# Reshaping a nanobody against a DUF2344 domain-containing protein

The target, from unclassified Planctomycetaceae, has this sequence: MNPRPDQHCRIRIRFAKNESLRFLGHRDLIRSMERIFRRAGLKLVMSEGFHPRPRMRFSEPLSFGQVGLNEVMDLVVIAIDDPAQLKERLNQKSLCGLEFKHIEILKDGDEKLKARSFCYEVVIPSDLRDRVAVKIDRFLAEKNYFVERARREQTIDIRPLVLNLRLEGCQLQMQLQATQDAGVRPKDILELLDLSIESRRGSVLTRTAVQL

The starting nanobody, numbered sequentially along its chain: EVQLVESGGGLVQPGGSLRLSCAASGFTIDDSVMAWFRQAPGKEREGVSGILPGDGDTYYADSVKGRFTISSDNAKNTVYLQMNSLRPEDTAVYYCARGLEYYIDGLKEEDFDYWGKGTLVTVSS

Predicted complex (target, then binder):
């Protein structure tokens, strides 16, 4: 059954911001998305008020220089027929390094996009593998692990916020809980593992999932 | 790593002025909707003012329009609320908040994802 032409439709879009776009800022990404949506023939629902804007909501932006393989946004449009055909049209109108992976039509009453956790990966040099494995085991054995946030003069227990931390071959994998205030960052994990950008030889931190 | 730190609250007499600041870290404020909310004793938290620092768009609740001005200094990653002509009804804890929408349609608490701890403003004679 097709929705009526004047009915608002909330869609959830999964996309990748690949290596070639990892330095594209979030505001430029939003503007690029809007242009792509219009070129693909979407009828965008606009906000009310002084400066109408497309009703878009993104999960937490990637940090500058990070790759995201399964990012998420919500968009309000007027009627779509087939999510798979829309995905194909979006990819035909997209730019290099921006890939639309999945489109879901949301039901009335579905909750607003809100991340519960983030998954990250980074490749480490093979000569650090054994040392990192030991540090991971030590961290996971602890009940608490406090880090300082200098600007807030606050200590945070990040141990319960690290939902998964493992090394598979030379690939470090982490799952970090999303929080509404100060929480755990990938940088906190890299620091406790003594993995500076120099020691990991510039390998790129990749966000592999935003879990809702 | 998202941190919002409010300051500038205090005691002020009716008709007075106060300027609140919200220093943000862990993100760039011009990527987000930023807002001030307030909660008076025994009441639900309500939206006061909002801004899209990247574009300069602002929103004001009817109760504060003409008296309060929201602004940002993007270089300092800070949002401000200038409160003039204060009334006893403005007494509340004021919270800075960050949302992930790319528009302002009003200020509903559920549309904001990150919150500061608040700063107390007391307006009394």
């Amino acid at each position: 059954m097709n929705p009526r032409p004047d009915q608002h439709c909330r869609i959830r879009i999964r996309f990748a911001k690949n290596e070639s776009l990892r330095f594209l800022g979030h505001r430029d990404l939003i503007r690029s998305m809007e242009r792509i949506f219009r070129r693909a023939g979407l009828k965008l629902v606009m906000s009310e008020g002084f400066h109408p804007r497309p009703r878009m909501r993104f999960s937490e932006p990637l940090s500058f220089g990070q790759v995201g393989l399964n990012e998420v946004m919500d968009l309000v449009v007027i009627a779509i027929d087939d999510p798979a055909q829309l995905k194909e049209r979006l990819n035909q109108k997209s730019l290099c390094g921006l890939e639309f992976k999945h489109i879901e039509i949301l039901k009335d009453g579905d909750e607003k996009l809100k991340a519960r956790s983030f998954c990250y990966e980074v490749v480490i040099p093979s000569d650090l593998r054994d040392r990192v494995a030991v540090k991971i085991d030590r961290f996971l054995a602890e009940k608490n692990y406090f880090v300082e946030r200098a600007r807030r003069e606050q200590t945070i227990d990040i141990r319960p916020l690290v939902l998964n931390l493992r090394l598979e071959g030379c690939q470090l994998q982490m799952q970090l809980q999303a929080t509404q205030d100060a929480g755990v960052r990938p940088k906190d994990i890299l620091e406790l593992l003594d993995l500076s950008i120099e020691s990991r030889r510039g390998s790129v931190l990749t966000r592999t999932a935003v879990q809702l | 790593e998202v941190q919002l730190v409010e300051s500038g609250g205090g005691l002020v007499q009716p008709g007075g002025s106060l300027r609140l600041s919200c220093a943000a870290s862990g993100f760039t404020i011009d990527d987000s909707v930023m807002a001030w909310f307030r909660q008076a004793p025994g009441k639900e938290r309500e939206g006061v003012s909002g801004i899209l620092p990247g574009d300069g768009d602002t929103y004001y609740a009817d109760s504060v329009k003409g008296r309060f001005t929201i602004s940002s200094d993007n270089a300092k990653n800070t949002v401000y609320l200038q409160m003039n002509s204060l009334r006893p009804e403005d007494t509340a804890v004021y919270y800075c908040a960050r949302g992930l929408e790319y528009y302002i349609d009003g200020l509903k608490e559920e549309d904001f994802d990150y919150w500061g701890k608040g700063t107390l403003v007391t307006v009394s004679s």

The site centres on the target's M56–F58 strand and its flanking loops, with helical H26, R27 and I30 alongside. It is rich in positive charge, including R53, R55, R57 and K112. The binder's CDR3 loop pairs with the strand, backbone to backbone, while CDR2 meets target H51 and R53 and CDR1 touches target H26.

All structures and binding effects here come from evaluating computer models, and none is measured. Each trial modifies the working design, meaning the best so far.

## Trial 1: E101W

Binder E101, in CDR3, forms salt bridges with target R57 and K112. Variant E101W is predicted to be strongly affinity-lowering and is set aside. It has no reliable modelled placement, but a bulky, uncharged ring probably suits these basic neighbours poorly.

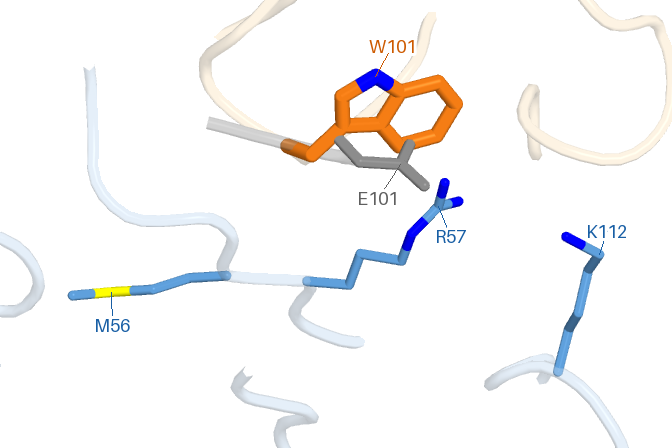
E101W near target M56, R57 and K112, with the old side chain gray, the new one orange and target residues blue. These views use one predicted model apiece and draw its polar contacts as dashes; the description keeps to bonds found in a majority of the models.

## Trial 2: D113S

Binder D113, in CDR3, forms a salt bridge with target R57 and a backbone hydrogen bond to Q180. In this binder, D113S boosts predicted binding, and it joins the working design.

The binder shifts, and S113 hydrogen-bonds to target E60. A small hydroxyl can donate a bond to that acid, whereas aspartate would repel it, which may outweigh the lost salt bridge.

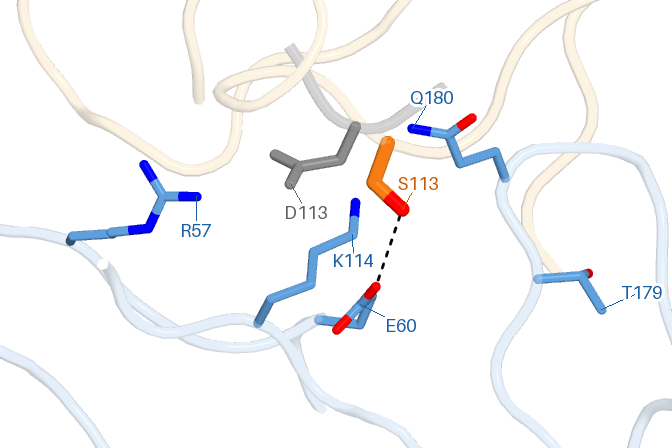
D113S near target R57, E60, K114 and Q180.

## Trial 3: Y102N and Y114D

In CDR3, binder Y102 rests against target I30 and R53, while Y114 contacts E60 and shares a backbone hydrogen bond with Q180. The binder bearing both replacements is predicted to stick better than the working design, so both are carried forward.

Binder N102 hydrogen-bonds through its side chain to the backbone of target P54 and M56, and its own backbone pairs with M56. Binder D114 only grazes target Q180, and S113 loses its bond to target E60. The asparagine's fit is a plausible explanation, but this trial cannot separate the replacements.

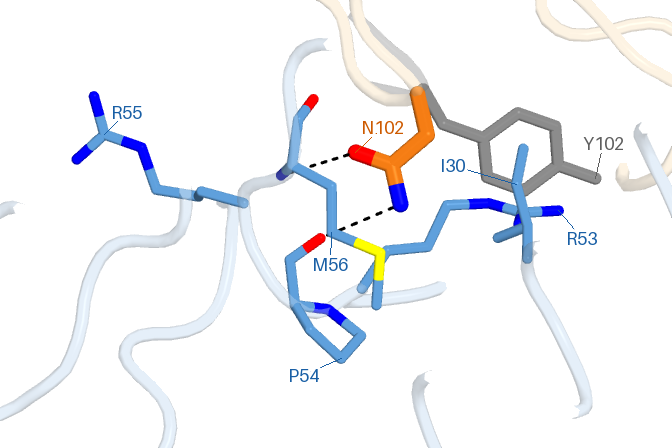
Y102N near target I30, R53, P54 and M56.

## Trial 4: L52E and E101N

Binder L52, in CDR2, lies against target R53, and E101 pairs with target R57 and K112. In the model, this variant looks like a better binder and becomes the working design.

Binder E52 adds a salt bridge with target R53, and N101 hydrogen-bonds to target R57. Binder D57 also gains contacts with target G49 and F50. Matching R53's charge may help, while a compact amide seems sufficient beside R57, though neither replacement is isolated.

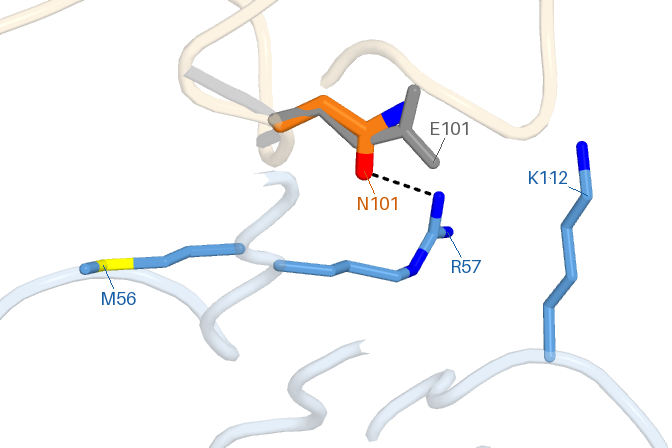
E101N near target M56, R57 and K112.

## Trial 5: D30Q and Y103L

Binder D30, in CDR1, forms a salt bridge with target R27. Binder Y103 lies against target S47, R53 and R55, hydrogen-bonding to R55. With these replacements, predicted affinity worsens sharply, and both are dropped.

The model cannot place the variant confidently. Glutamine lacks the charge and leucine lacks the ring and hydroxyl, so either could be responsible.

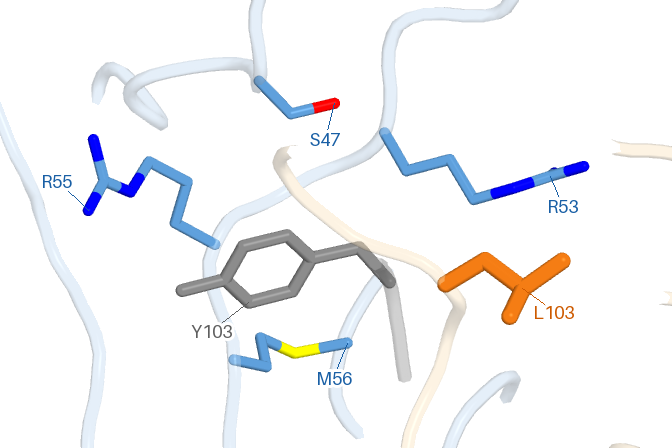
Y103L near target S47, R53, R55 and M56.

## Trial 6: N101Q and Y103W

Binder N101 hydrogen-bonds to target R57, and Y103 to target R55. This variant is predicted to be strongly affinity-lowering and is not kept.

Binder Q101 still touches target R57, and W103 contacts target S47, R55 and M56, but both hydrogen bonds disappear. The larger side chains may keep contact while misplacing their polar groups.

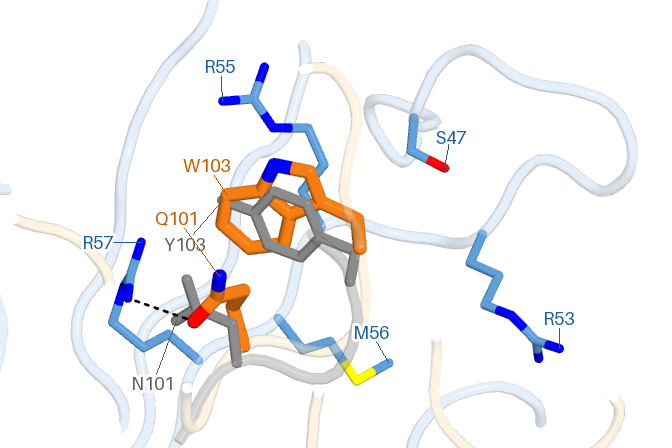
Y103W and N101Q near target S47, R55, M56 and R57.

## Trial 7: D30V and N102S

Binder D30 pairs with target R27, while N102 bonds to the backbone of target P54 and M56. Together, these replacements greatly reduce predicted binding, so the working design stands.

The binder shifts, and S102 preserves the backbone bonds, but V30 scarcely reaches target R27. The lost salt bridge is a reasonable suspect, although serine may contribute.

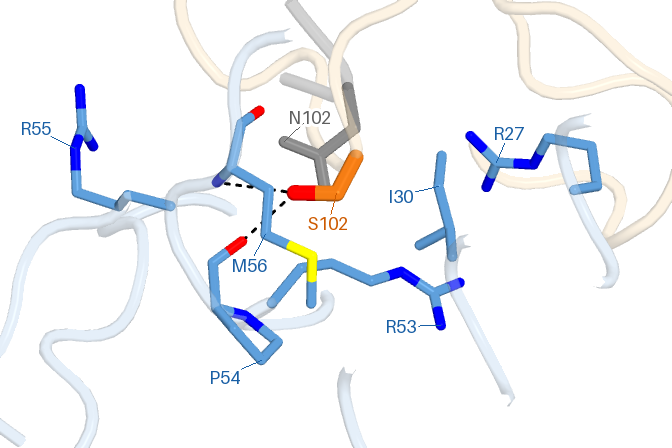
N102S near target I30, P54 and M56.

## Trial 8: E110D and D114E

In the working design's CDR3, E110 forms a salt bridge with target K112, and D114 now has one with target R185. The binder bearing these replacements is expected to stick about as well as the working design, which stays unchanged.

Binder D110 retains its bridge, suggesting that either acid can reach. Binder E114 loses its bridge and only brushes target E60, a loss perhaps offset by binder E1's new contacts with target R185 and K187.

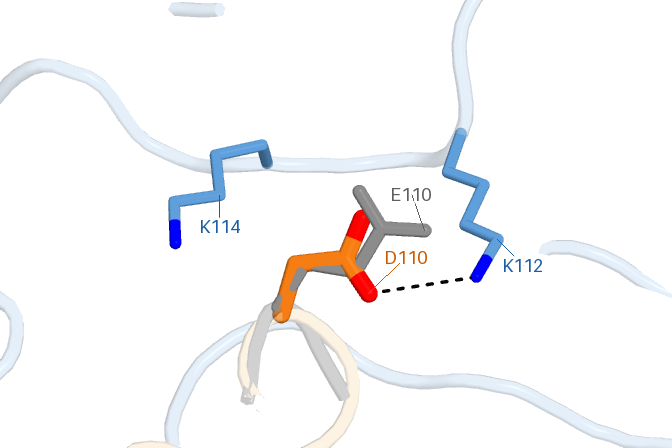
E110D near target K112 and K114.

## Trial 9: L100E and N102F

Binder L100, in CDR3, lies against target R57 and E60 and pairs with F58's backbone. Binder N102 holds the backbone of target P54 and M56. Computationally, the variant looks like a much worse binder and is discarded.

No dependable arrangement emerges. Glutamate could repel target E60, and phenylalanine cannot supply asparagine's side-chain hydrogen bonds.

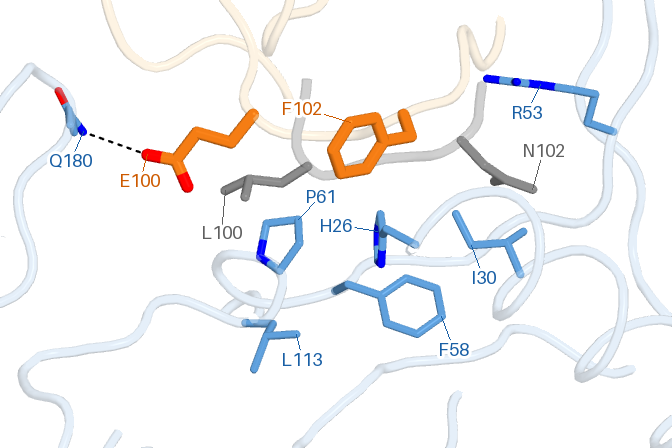
L100E and N102F near target H26, I30, R53, F58 and P61.

## Trial 10: N102I and K108R

Binder N102 bonds to target P54 and M56, while K108, also in CDR3, sits near the like-charged target K112. Predicted affinity falls steeply with this pair, and neither is retained.

The variant's placement is uncertain. Isoleucine removes the amide and arginine leaves the charge repulsion unresolved, though their separate effects are unknown.

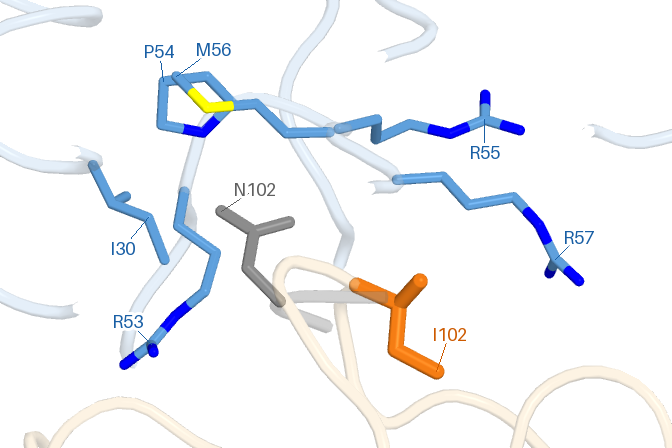
N102I, laid onto the earlier design's pose, near target I30, P54, M56 and R57.

## Trial 11: R98E

Binder R98, at the base of CDR3, rests against target P61. Variant R98E is predicted to be strongly affinity-lowering and is set aside.

Binder E98 makes no steady target contact, and CDR1 loses contacts with target H26 and R27. Nearby target E60 may repel the new acid, or the loop may lose support. Even on a basic target, added negative charge needs a suitable partner.

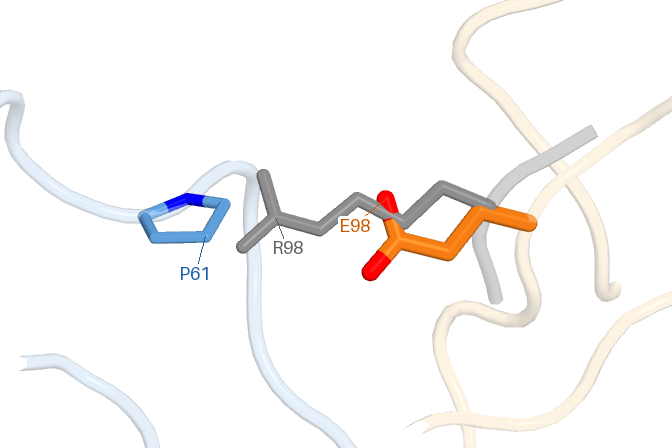
R98E near target P61.

## Trial 12: F112Y

Binder F112, in CDR3, only grazes target Q180. In this binder, F112Y greatly reduces predicted binding and is not adopted.

Binder Y112 is similarly remote, but the nanobody shifts, losing CDR1 contacts and the salt bridge between its framework R45 and target D181. The residue's own contacts do not explain this; the added hydroxyl may disturb the loop's shape.

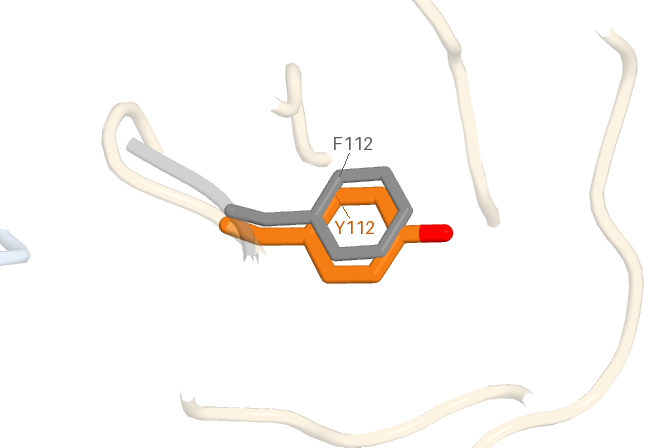
F112Y, with no target residue close enough to be drawn.

## Trial 13: E52L and N102Y

These replacements restore starting residues where binder E52 pairs with target R53 and N102 bonds to target P54 and M56. The binder bearing them is predicted to stick far worse than the working design, so E52 and N102 remain.

Binder L52 hardly touches target R53. Binder Y102 contacts target I30 and keeps its backbone pairing with M56, but lacks the amide's bonds. Both polar losses may matter.

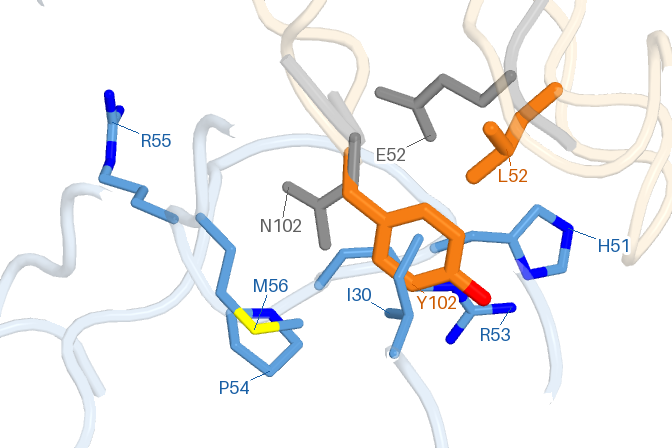
N102Y and E52L near target I30, H51, R53, P54 and M56.

## Trial 14: N102L

Here binder N102, which bonds to the backbone of target P54 and M56, changes alone. The N102L variant looks like a much worse binder in the model and is dropped.

It cannot be positioned with confidence. Because leucine is similar in size but nonpolar, the likely loss is hydrogen bonding to the target's backbone.

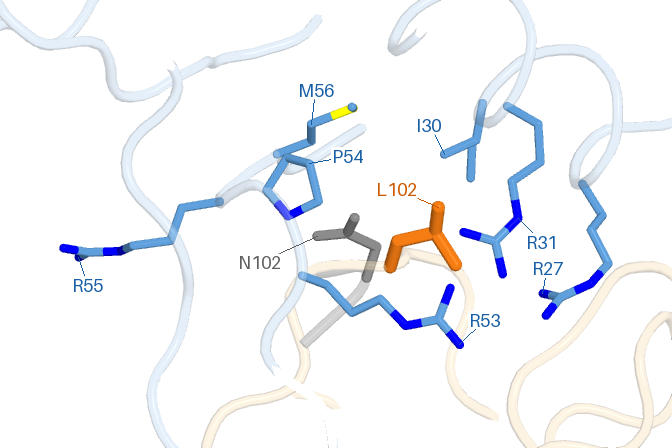
N102L near target I30, R53, P54 and M56.

## Trial 15: S32R and L100V

Binder S32, in CDR1, brushes target H26, while L100 contacts target R57, F58 and E60. Computed affinity worsens greatly, leaving the working design unchanged.

No trustworthy complex results. Arginine may crowd target H26 and add unwelcome charge, or the shorter, branched valine may fit the strand poorly.

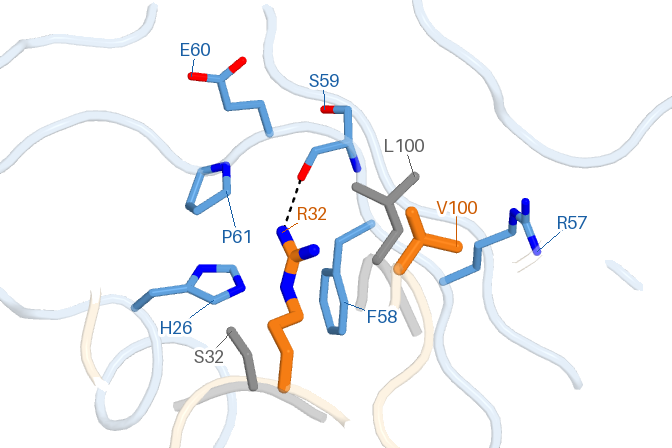
L100V and S32R near target H26, R57, F58 and E60.

## Trial 16: E109Y

Binder E109, in CDR3, hydrogen-bonds to target Q180 through its own backbone. Variant E109Y is predicted to be roughly affinity-preserving and is not carried forward.

Binder Y109 keeps that bond and leans against target Q180. A backbone-mediated contact probably leaves some freedom in the side chain.

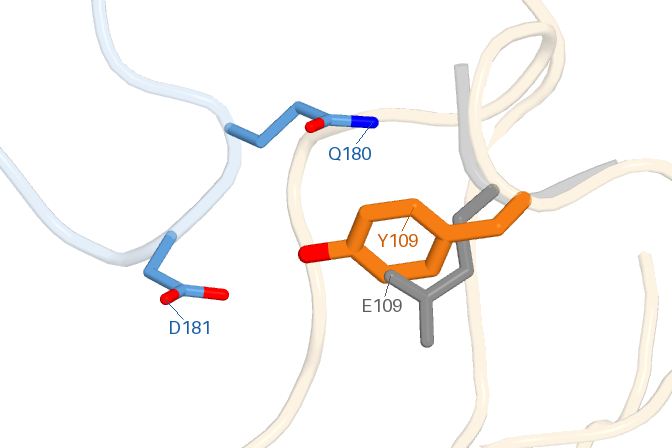
E109Y near target Q180 and D181.

## The resulting design

The best design overall comes from trial 4 and carries L52E, E101N, Y102N, D113S and Y114D. It is predicted to bind far better than the starting nanobody, with a confidently modelled interface.

Its sequence: EVQLVESGGGLVQPGGSLRLSCAASGFTIDDSVMAWFRQAPGKEREGVSGIEPGDGDTYYADSVKGRFTISSDNAKNTVYLQMNSLRPEDTAVYYCARGLNNYIDGLKEEDFSDWGKGTLVTVSS

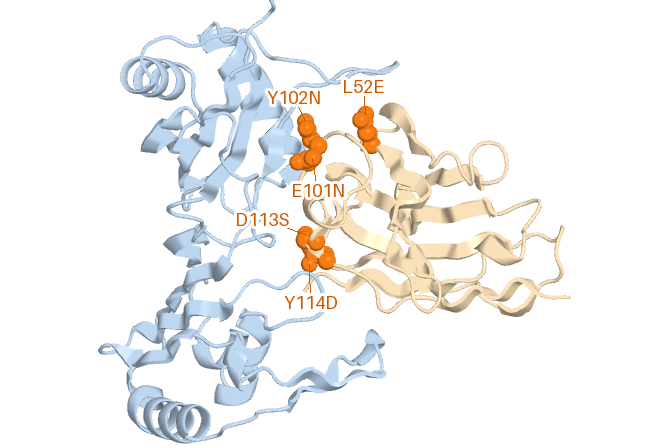
The whole final complex, with the target pale blue, the binder pale orange and side chains that differ from the start as orange spheres.

## What this target wants

The predictions favor a CDR3 that pairs with target M56 and F58. Binder N102 is the clearest side-chain preference, offering a compact amide to the target's backbone. Around it, they favor leucine at 100, asparagine at 101 beside target R57, and tyrosine at 103 against target R55, though that evidence comes largely from paired replacements.

They also favor acids where basic partners wait: binder D30 at target R27, E52 at target R53, and D111 and either acid at 110 near target K112. Near target E60, they prefer a small neutral residue at binder 113 and retaining R98. Binder F112 is best left alone despite its slight contact, while positions 109 and 114 appear more tolerant.

The models discourage hydrophobic side chains at binder 102, tryptophan at 101, and acids placed near target E60 simply because the wider site is positive.